# Editing a minibinder against a Tfx family DNA-binding protein

The target is a Tfx family DNA-binding protein from Candidatus Hadarchaeia.

Target sequence: MPKDTFLTDMQVKILELRARGLTQSQIADQLKTSRANICIIERRARENLAKAERTVKFAAKLRAPAIIELKPGDDIMDAPKMIFEAADGAKIKVNLSTPEIIAKIKESSGNRLQGRSVRERIELVLTRDGGLLVY

Starting binder: SMSQLEQAIEAVEKEARRQLRSTLKLAEKNGDEDQVKRMKRLRRRVERLAKRAKKYAKKPDKQEPAVIKAAMMALIILEAMNAAEEMS

Structure prediction before any mutation:
Amino acid sequence: MPKDTFLTDMQVKILELRARGLTQSQIADQLKTSRANICIIERRARENLAKAERTVKFAAKLRAPAIIELKPGDDIMDAPKMIFEAADGAKIKVNLSTPEIIAKIKESSGNRLQGRSVRERIELVLTRDGGLLVY
Amino acid sequence: SMSQLEQAIEAVEKEARRQLRSTLKLAEKNGDEDQVKRMKRLRRRVERLAKRAKKYAKKPDKQEPAVIKAAMMALIILEAMNAAEEMS
Repeated sequence: MPKDTFLTDMQVKILELRARGLTQSQIADQLKTSRANICIIERRARENLAKAERTVKFAAKLRAPAIIELKPGDDIMDAPKMIFEAADGAKIKVNLSTPEIIAKIKESSGNRLQGRSVRERIELVLTRDGGLLVY
Repeated sequence: SMSQLEQAIEAVEKEARRQLRSTLKLAEKNGDEDQVKRMKRLRRRVERLAKRAKKYAKKPDKQEPAVIKAAMMALIILEAMNAAEEMS
């Protein structure tokens, strides 16, 4: 198993068991330790996972062909035009249609929308393959 | 159709391979054999991380390990950029 700089092997195991639906008590029983100990290890694992997620986001943005910002008050129906214009400037073919772009924004950031209006800042990262990441 | 995690993994992999290619060429131009060996090791590590991250990203119970492997590739980008700066 390759060495993991963000999580210990035990932290990875606990997160995998949680993802399979086991409770902290069930994991504690299986690993012959207390629920309190599992809780501590999981909390640390979650903190380290959040750091890893921020690192991936940083790297995905580092040399992205384009990044489009949606600010509070913006209308998400304007996002496809903004993306296509940025893609044209970067000479990238966007691999999503207008409806697919809107659907992806809603799926990834629906909690930051009020209807069509952006409530909290959203970043749209255009990838070199014409995909879209929503942060 | 790929998930957002899968798309992020591919974006990071491509950037890592691009940066390593550039840094490797610089190391070769400078005759820096230690950096050539290091960059080749990092390139092989990126290949293994990307393969495993993509495999894990398809499994519901392996999403977190997939993110970790993608993050390790992202750190390799920074390592390669630092090596290029040192040789400049």

Every structure and outcome here is a computer prediction, not a measurement.

## Ala8Thr

Ala8, in the binder's first helix, rests against Leu133 on a target strand. With threonine there, predicted affinity rises, and the variant becomes the incumbent. Thr8 hydrogen-bonds to the target's Tyr135, so the gain probably comes from adding a hydroxyl with little extra bulk.

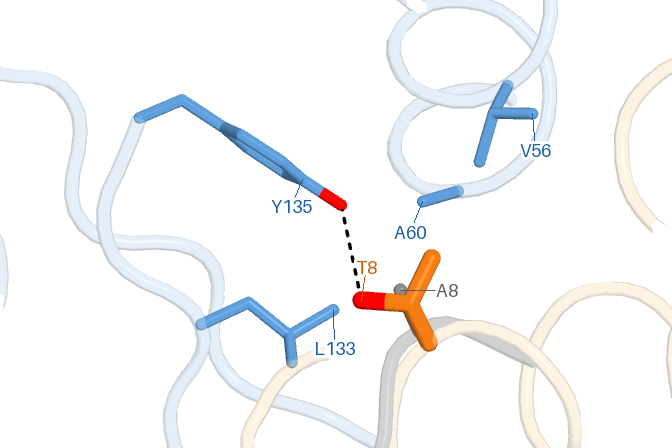
Ala8Thr, with the old side chain in gray, the new one in orange, and target residues Val56, Ala60, Leu133 and Tyr135 in blue. Only one of the repeated predictions is pictured each time, with dashes for its possible hydrogen bonds; the text follows the consensus of the predictions, so the two can differ.

## Ala71Pro

Ala71, in the binder's third helix, touches the target's Phe6 and Ala52. The proline variant ranks far worse and has no reliable bound structure. Proline lacks the backbone NH that a helix needs, and may distort this one where it meets the target.

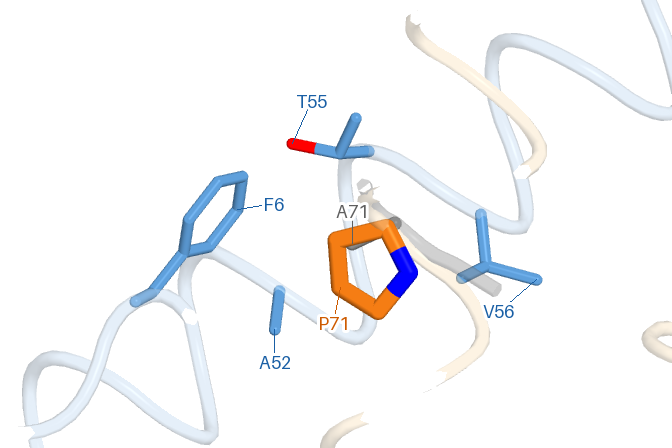
Ala71Pro beside the target's Phe6, Ala52, Thr55 and Val56.

## Thr8Leu

Leucine replaces the binder's Thr8, the hydrogen-bond partner of target Tyr135. Predicted affinity falls sharply. Leu8 touches the target's Val56 and Leu133, but the hydrogen bond is gone and contacts shift along the first helix. Alanine also lacked that bond, so leucine's bulk is probably part of the problem.

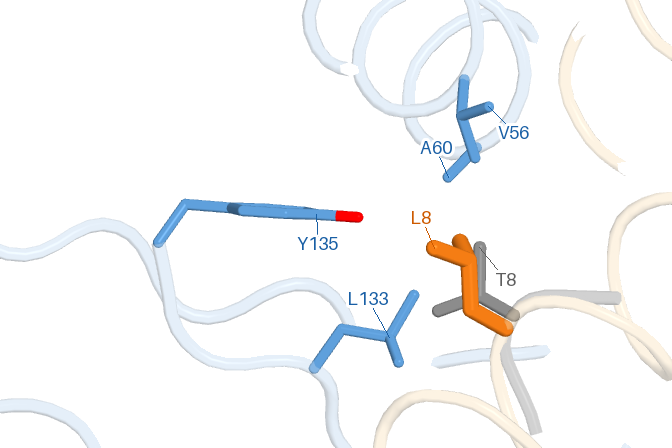
Thr8Leu among the target's Val56, Ala60, Leu133 and Tyr135.

## Glu15Gly

Glu15, in the binder's first helix, lies against the target's Arg63 and forms a salt bridge with it. Glycine leaves the ranking about where it was, and the incumbent stays. Gly15 hardly reaches Arg63, while the binder's Ile77 now contacts that arginine and its Arg18 moves to target Arg128. The salt bridge appears dispensable, perhaps because other contacts compensate.

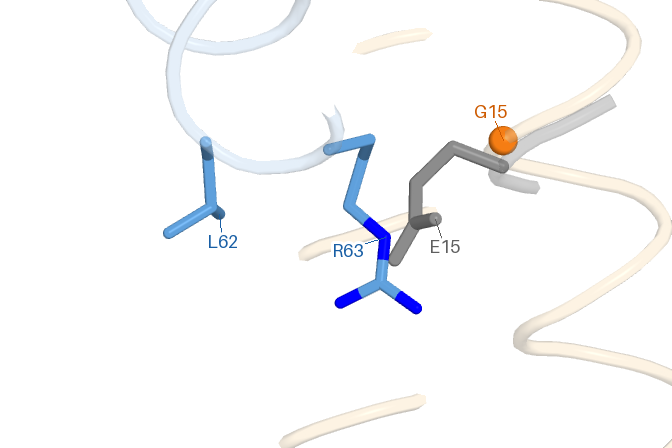
Glu15Gly near the target's Leu62 and Arg63.

## Ala71Met

This edit puts a long, flexible methionine in place of the binder's Ala71, next to target Phe6 and Ala52. The variant ranks far worse, and its placement on the target is uncertain. Methionine suits helices, so the likely trouble is a lack of room.

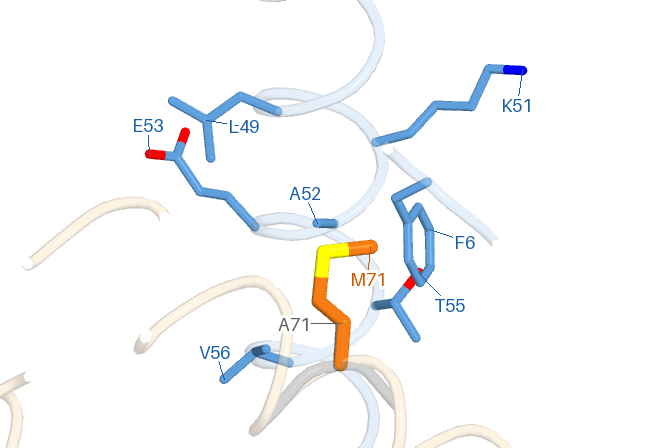
Ala71Met, overlaid on the incumbent's pose, near the target's Phe6, Ala52, Thr55 and Val56.

## Ala70Ile

The binder's neighboring Ala70 sits against Val56 on a target helix. Isoleucine brings a steep fall in predicted affinity, and no dependable binding arrangement emerges. Although it matches valine's hydrophobic character, its branched side chain may hold the helices apart.

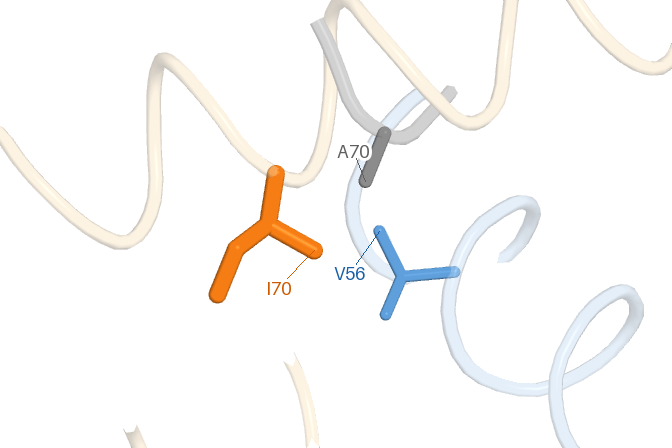
Ala70Ile facing the target's Val56.

## Glu64Lys

Glu64, early in the binder's third helix, forms a salt bridge with the target's Arg46 and touches Leu15 and Leu49. Reversing its charge with lysine makes the design rank far worse. The modelled complex is unreliable, but a plausible cause is that attraction to Arg46 turns into repulsion.

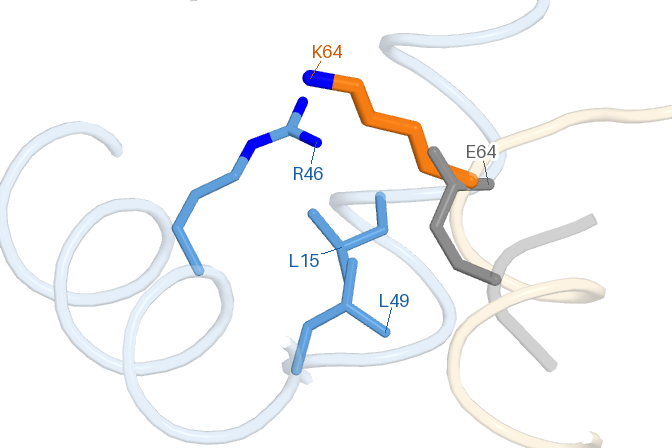
Glu64Lys, overlaid on the incumbent's pose, with the target's Leu15, Arg46 and Leu49.

## Lys69Asp

Lys69, also in the third helix, forms a salt bridge with Asp4 in a target loop. Swapping it for aspartate leaves predicted affinity essentially level, and the edit is not kept. Asp69 has no lasting target contact, though the binder's Met72 gains one with target Phe6, and its Glu15 and Arg18 reach Arg128. The original bridge seems to contribute little.

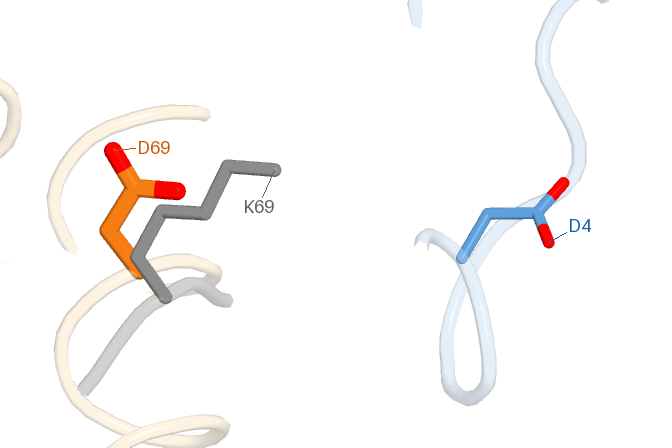
Lys69Asp with the target's Asp4.

## Gln19Glu

Gln19, in the binder's first helix, has no persistent partner on the target. With glutamate, the variant ranks about the same, so the incumbent stands. Glu19 makes a salt bridge to the target's Arg63, and the binder's Glu15 gains one to Arg128, while its Val12 loses touch with Ala59. These changes may cancel, or the charge pairs may be worth little in competition with water.

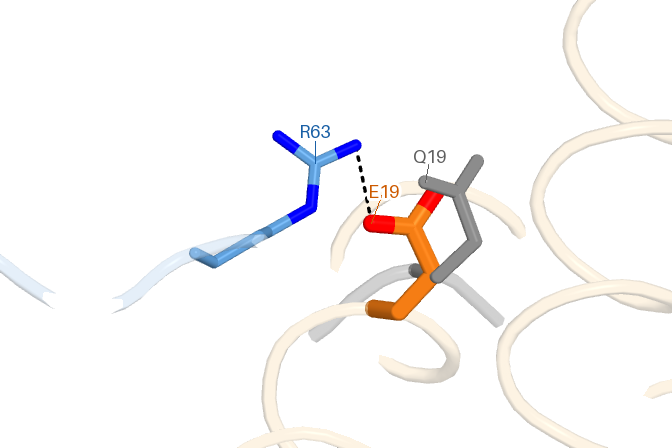
Gln19Glu near the target's Arg63.

## Arg18His

The binder's Arg18 touches target Arg63, bringing its positive charge close to both that residue and Arg128. Histidine makes no real difference to predicted affinity and is not carried forward. His18 stays against Arg63 and hydrogen-bonds to it. Removing the like charge looks helpful, and the contacts do not explain why no gain follows.

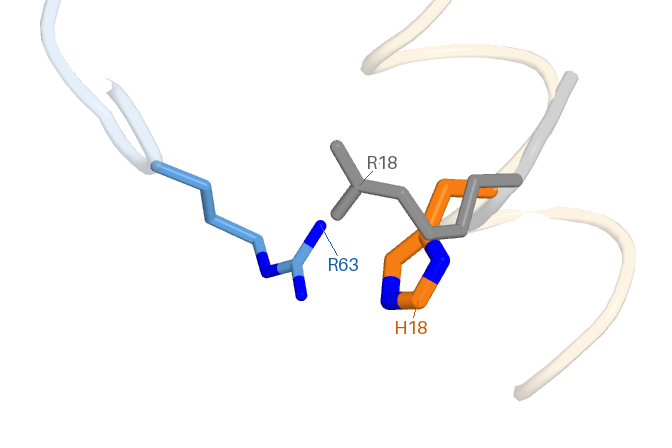
Arg18His beside the target's Arg63.

## Ala70Glu

Glutamate takes the place of the binder's Ala70, opposite target Val56. This variant ranks far worse, with no trustworthy docked structure. Burying a charge may be costly, but hydrophobic isoleucine also fared badly, making size the simplest shared explanation.

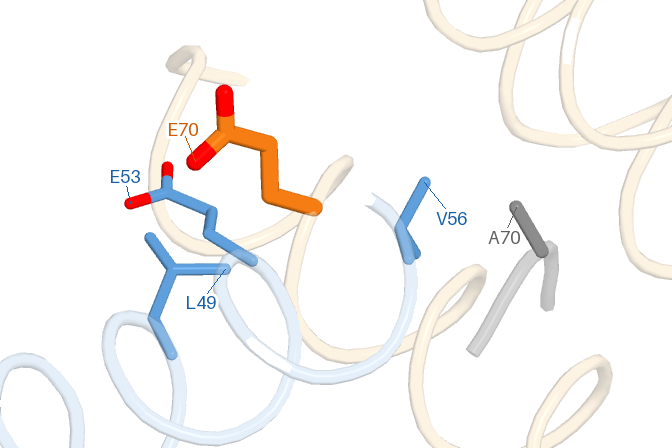
Ala70Glu, overlaid on the incumbent's pose, near the target's Leu49, Glu53 and Val56.

## Val67Gln

Val67, in the binder's third helix, nestles against Leu49, Ala52 and Glu53 on a target helix. Predicted affinity drops a long way with glutamine. Gln67 still reaches Leu49 and Glu53 but loses Ala52, suggesting that a longer, polar side chain cannot reproduce valine's compact hydrophobic fit.

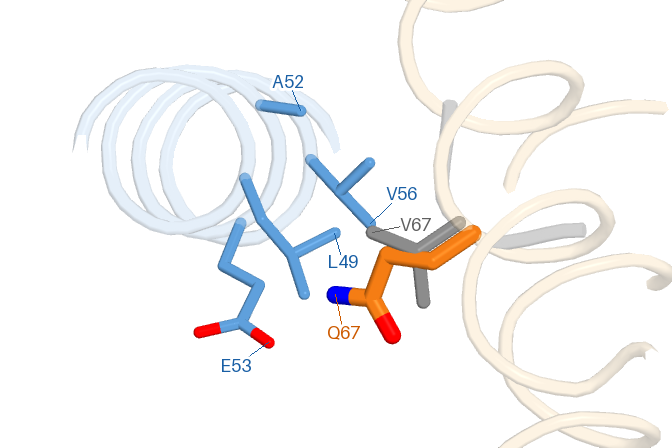
Val67Gln against the target's Leu49, Ala52, Glu53 and Val56.

## Leu75Met

Farther along the same binder helix, Leu75 contacts the target's Phe6 and Thr55. The methionine variant ranks roughly level with the incumbent, which is retained. Met75 keeps the same partners, so this site appears to accept either of these similarly sized hydrophobic residues.

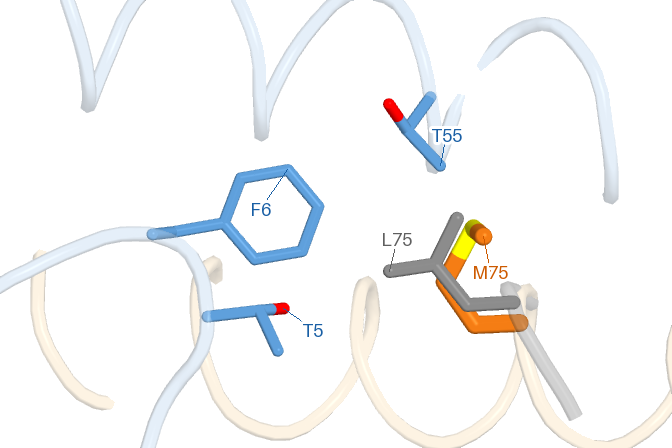
Leu75Met with the target's Thr5, Phe6 and Thr55.

## Val67Tyr

Here tyrosine replaces the binder's Val67, against target Leu49, Ala52 and Glu53. The result ranks far worse, and the prediction cannot place the binder with confidence. The ring is probably too large. Together with glutamine, it points to a snug site suited to valine's shape.

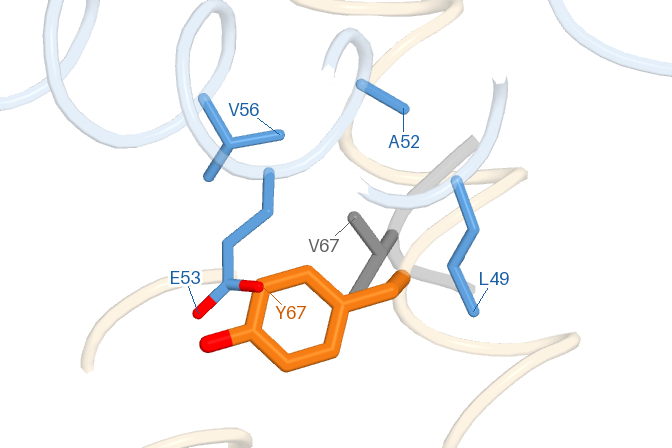
Val67Tyr by the target's Leu49, Ala52, Glu53 and Val56.

## Lys69Ala

This edit trims the binder's Lys69, the salt-bridge partner of target Asp4, to alanine. Predicted affinity holds about steady, and the incumbent is unchanged. Ala69 makes no consistent contact with the target. Since both removing and reversing the charge are tolerated, the bridge is probably unimportant.

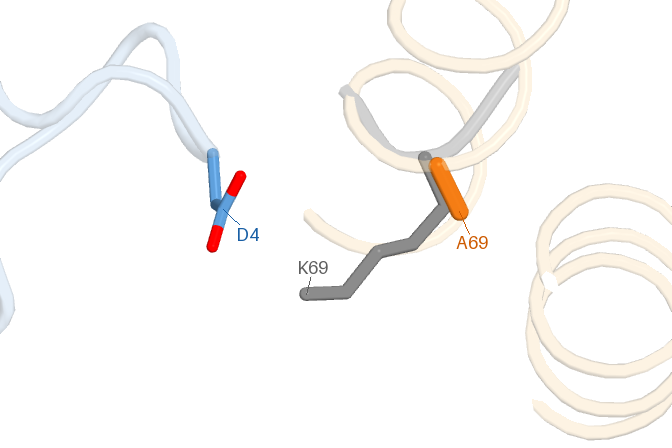
Lys69Ala near the target's Asp4.

## Gln4Asn

Gln4, near the start of the binder, touches the target's Leu133 and Val134 and hydrogen-bonds to the Val134 backbone. With asparagine, one carbon shorter, predicted affinity rises sharply, and this variant becomes the incumbent.

Asn4 keeps the backbone bond and the contact with Val134 but no longer touches Leu133. Elsewhere, the binder's Thr8 settles against target Tyr135, and its Glu10 is no longer close to the like-charged Asp129. The shorter amide may let the first helix sit better along the target strand while preserving the hydrogen bond.

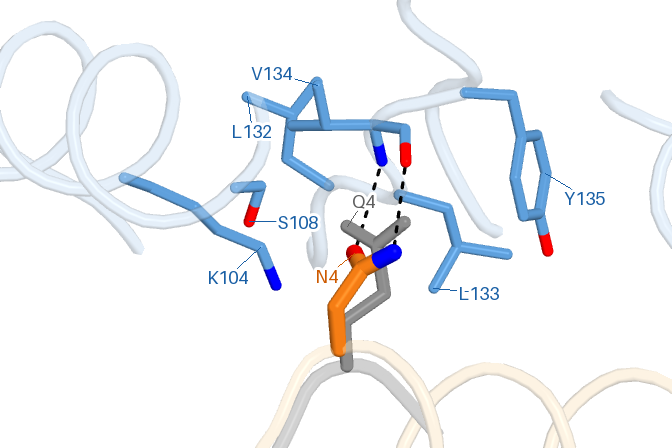
Gln4Asn by the target's Lys104, Ser108 and strand residues Leu132 to Tyr135.

## Pro65Met

Pro65, near the beginning of the binder's third helix, touches the target's Glu16. The methionine variant ranks better and takes over as the incumbent. Met65 reaches Val12 and Leu15 as well as Glu16 on that target helix, although the binder's Lys62 loses some contact with Glu16. The longer side chain probably helps by covering hydrophobic surface that proline could not reach.

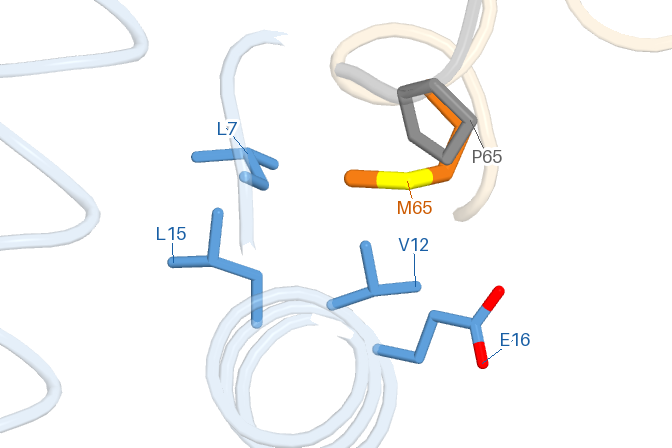
Pro65Met against the target's Leu7, Val12, Leu15 and Glu16.

## The final design

The best design overall carries Ala8Thr, Gln4Asn and Pro65Met. It ranks far better than the starting binder, and its interface is predicted with confidence.

Final binder: SMSNLEQTIEAVEKEARRQLRSTLKLAEKNGDEDQVKRMKRLRRRVERLAKRAKKYAKKPDKQEMAVIKAAMMALIILEAMNAAEEMS

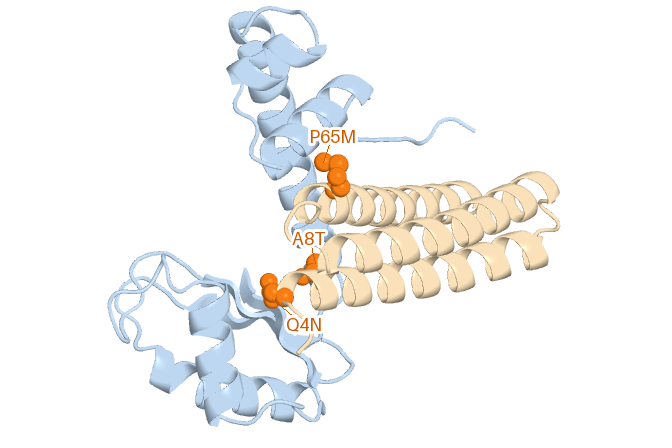
The final complex, with the target in pale blue, the binder in pale orange, and side chains that differ from the start as orange spheres.

## What this target wants from a binder

The predictions favor a closely fitted third helix. It needs compact, hydrophobic Val67 against the target's Leu49 and Ala52, and small alanines at binder positions 70 and 71, facing Val56 and the Phe6/Ala52 patch respectively. Avoid larger side chains at these positions, and proline at 71. There is room for methionine at 65, over target Val12 and Leu15, while leucine or methionine serves at 75. The binder's Ile68 also contacts target Phe6, Leu7 and Leu49, but was never varied.

In the first helix, the predictions favor short polar side chains: Asn4 bonding to the target's Val134 backbone, and Thr8 bonding to Tyr135. Avoid leucine's bulk at position 8.

Among the charges tested, the one to keep is the binder's Glu64, opposite target Arg46, where lysine is strongly disfavored. Changing charges at binder positions 15, 18, 19 and 69 has little effect on predicted affinity, so a snug fit and well-placed hydrogen bonds look more valuable here than extra salt bridges.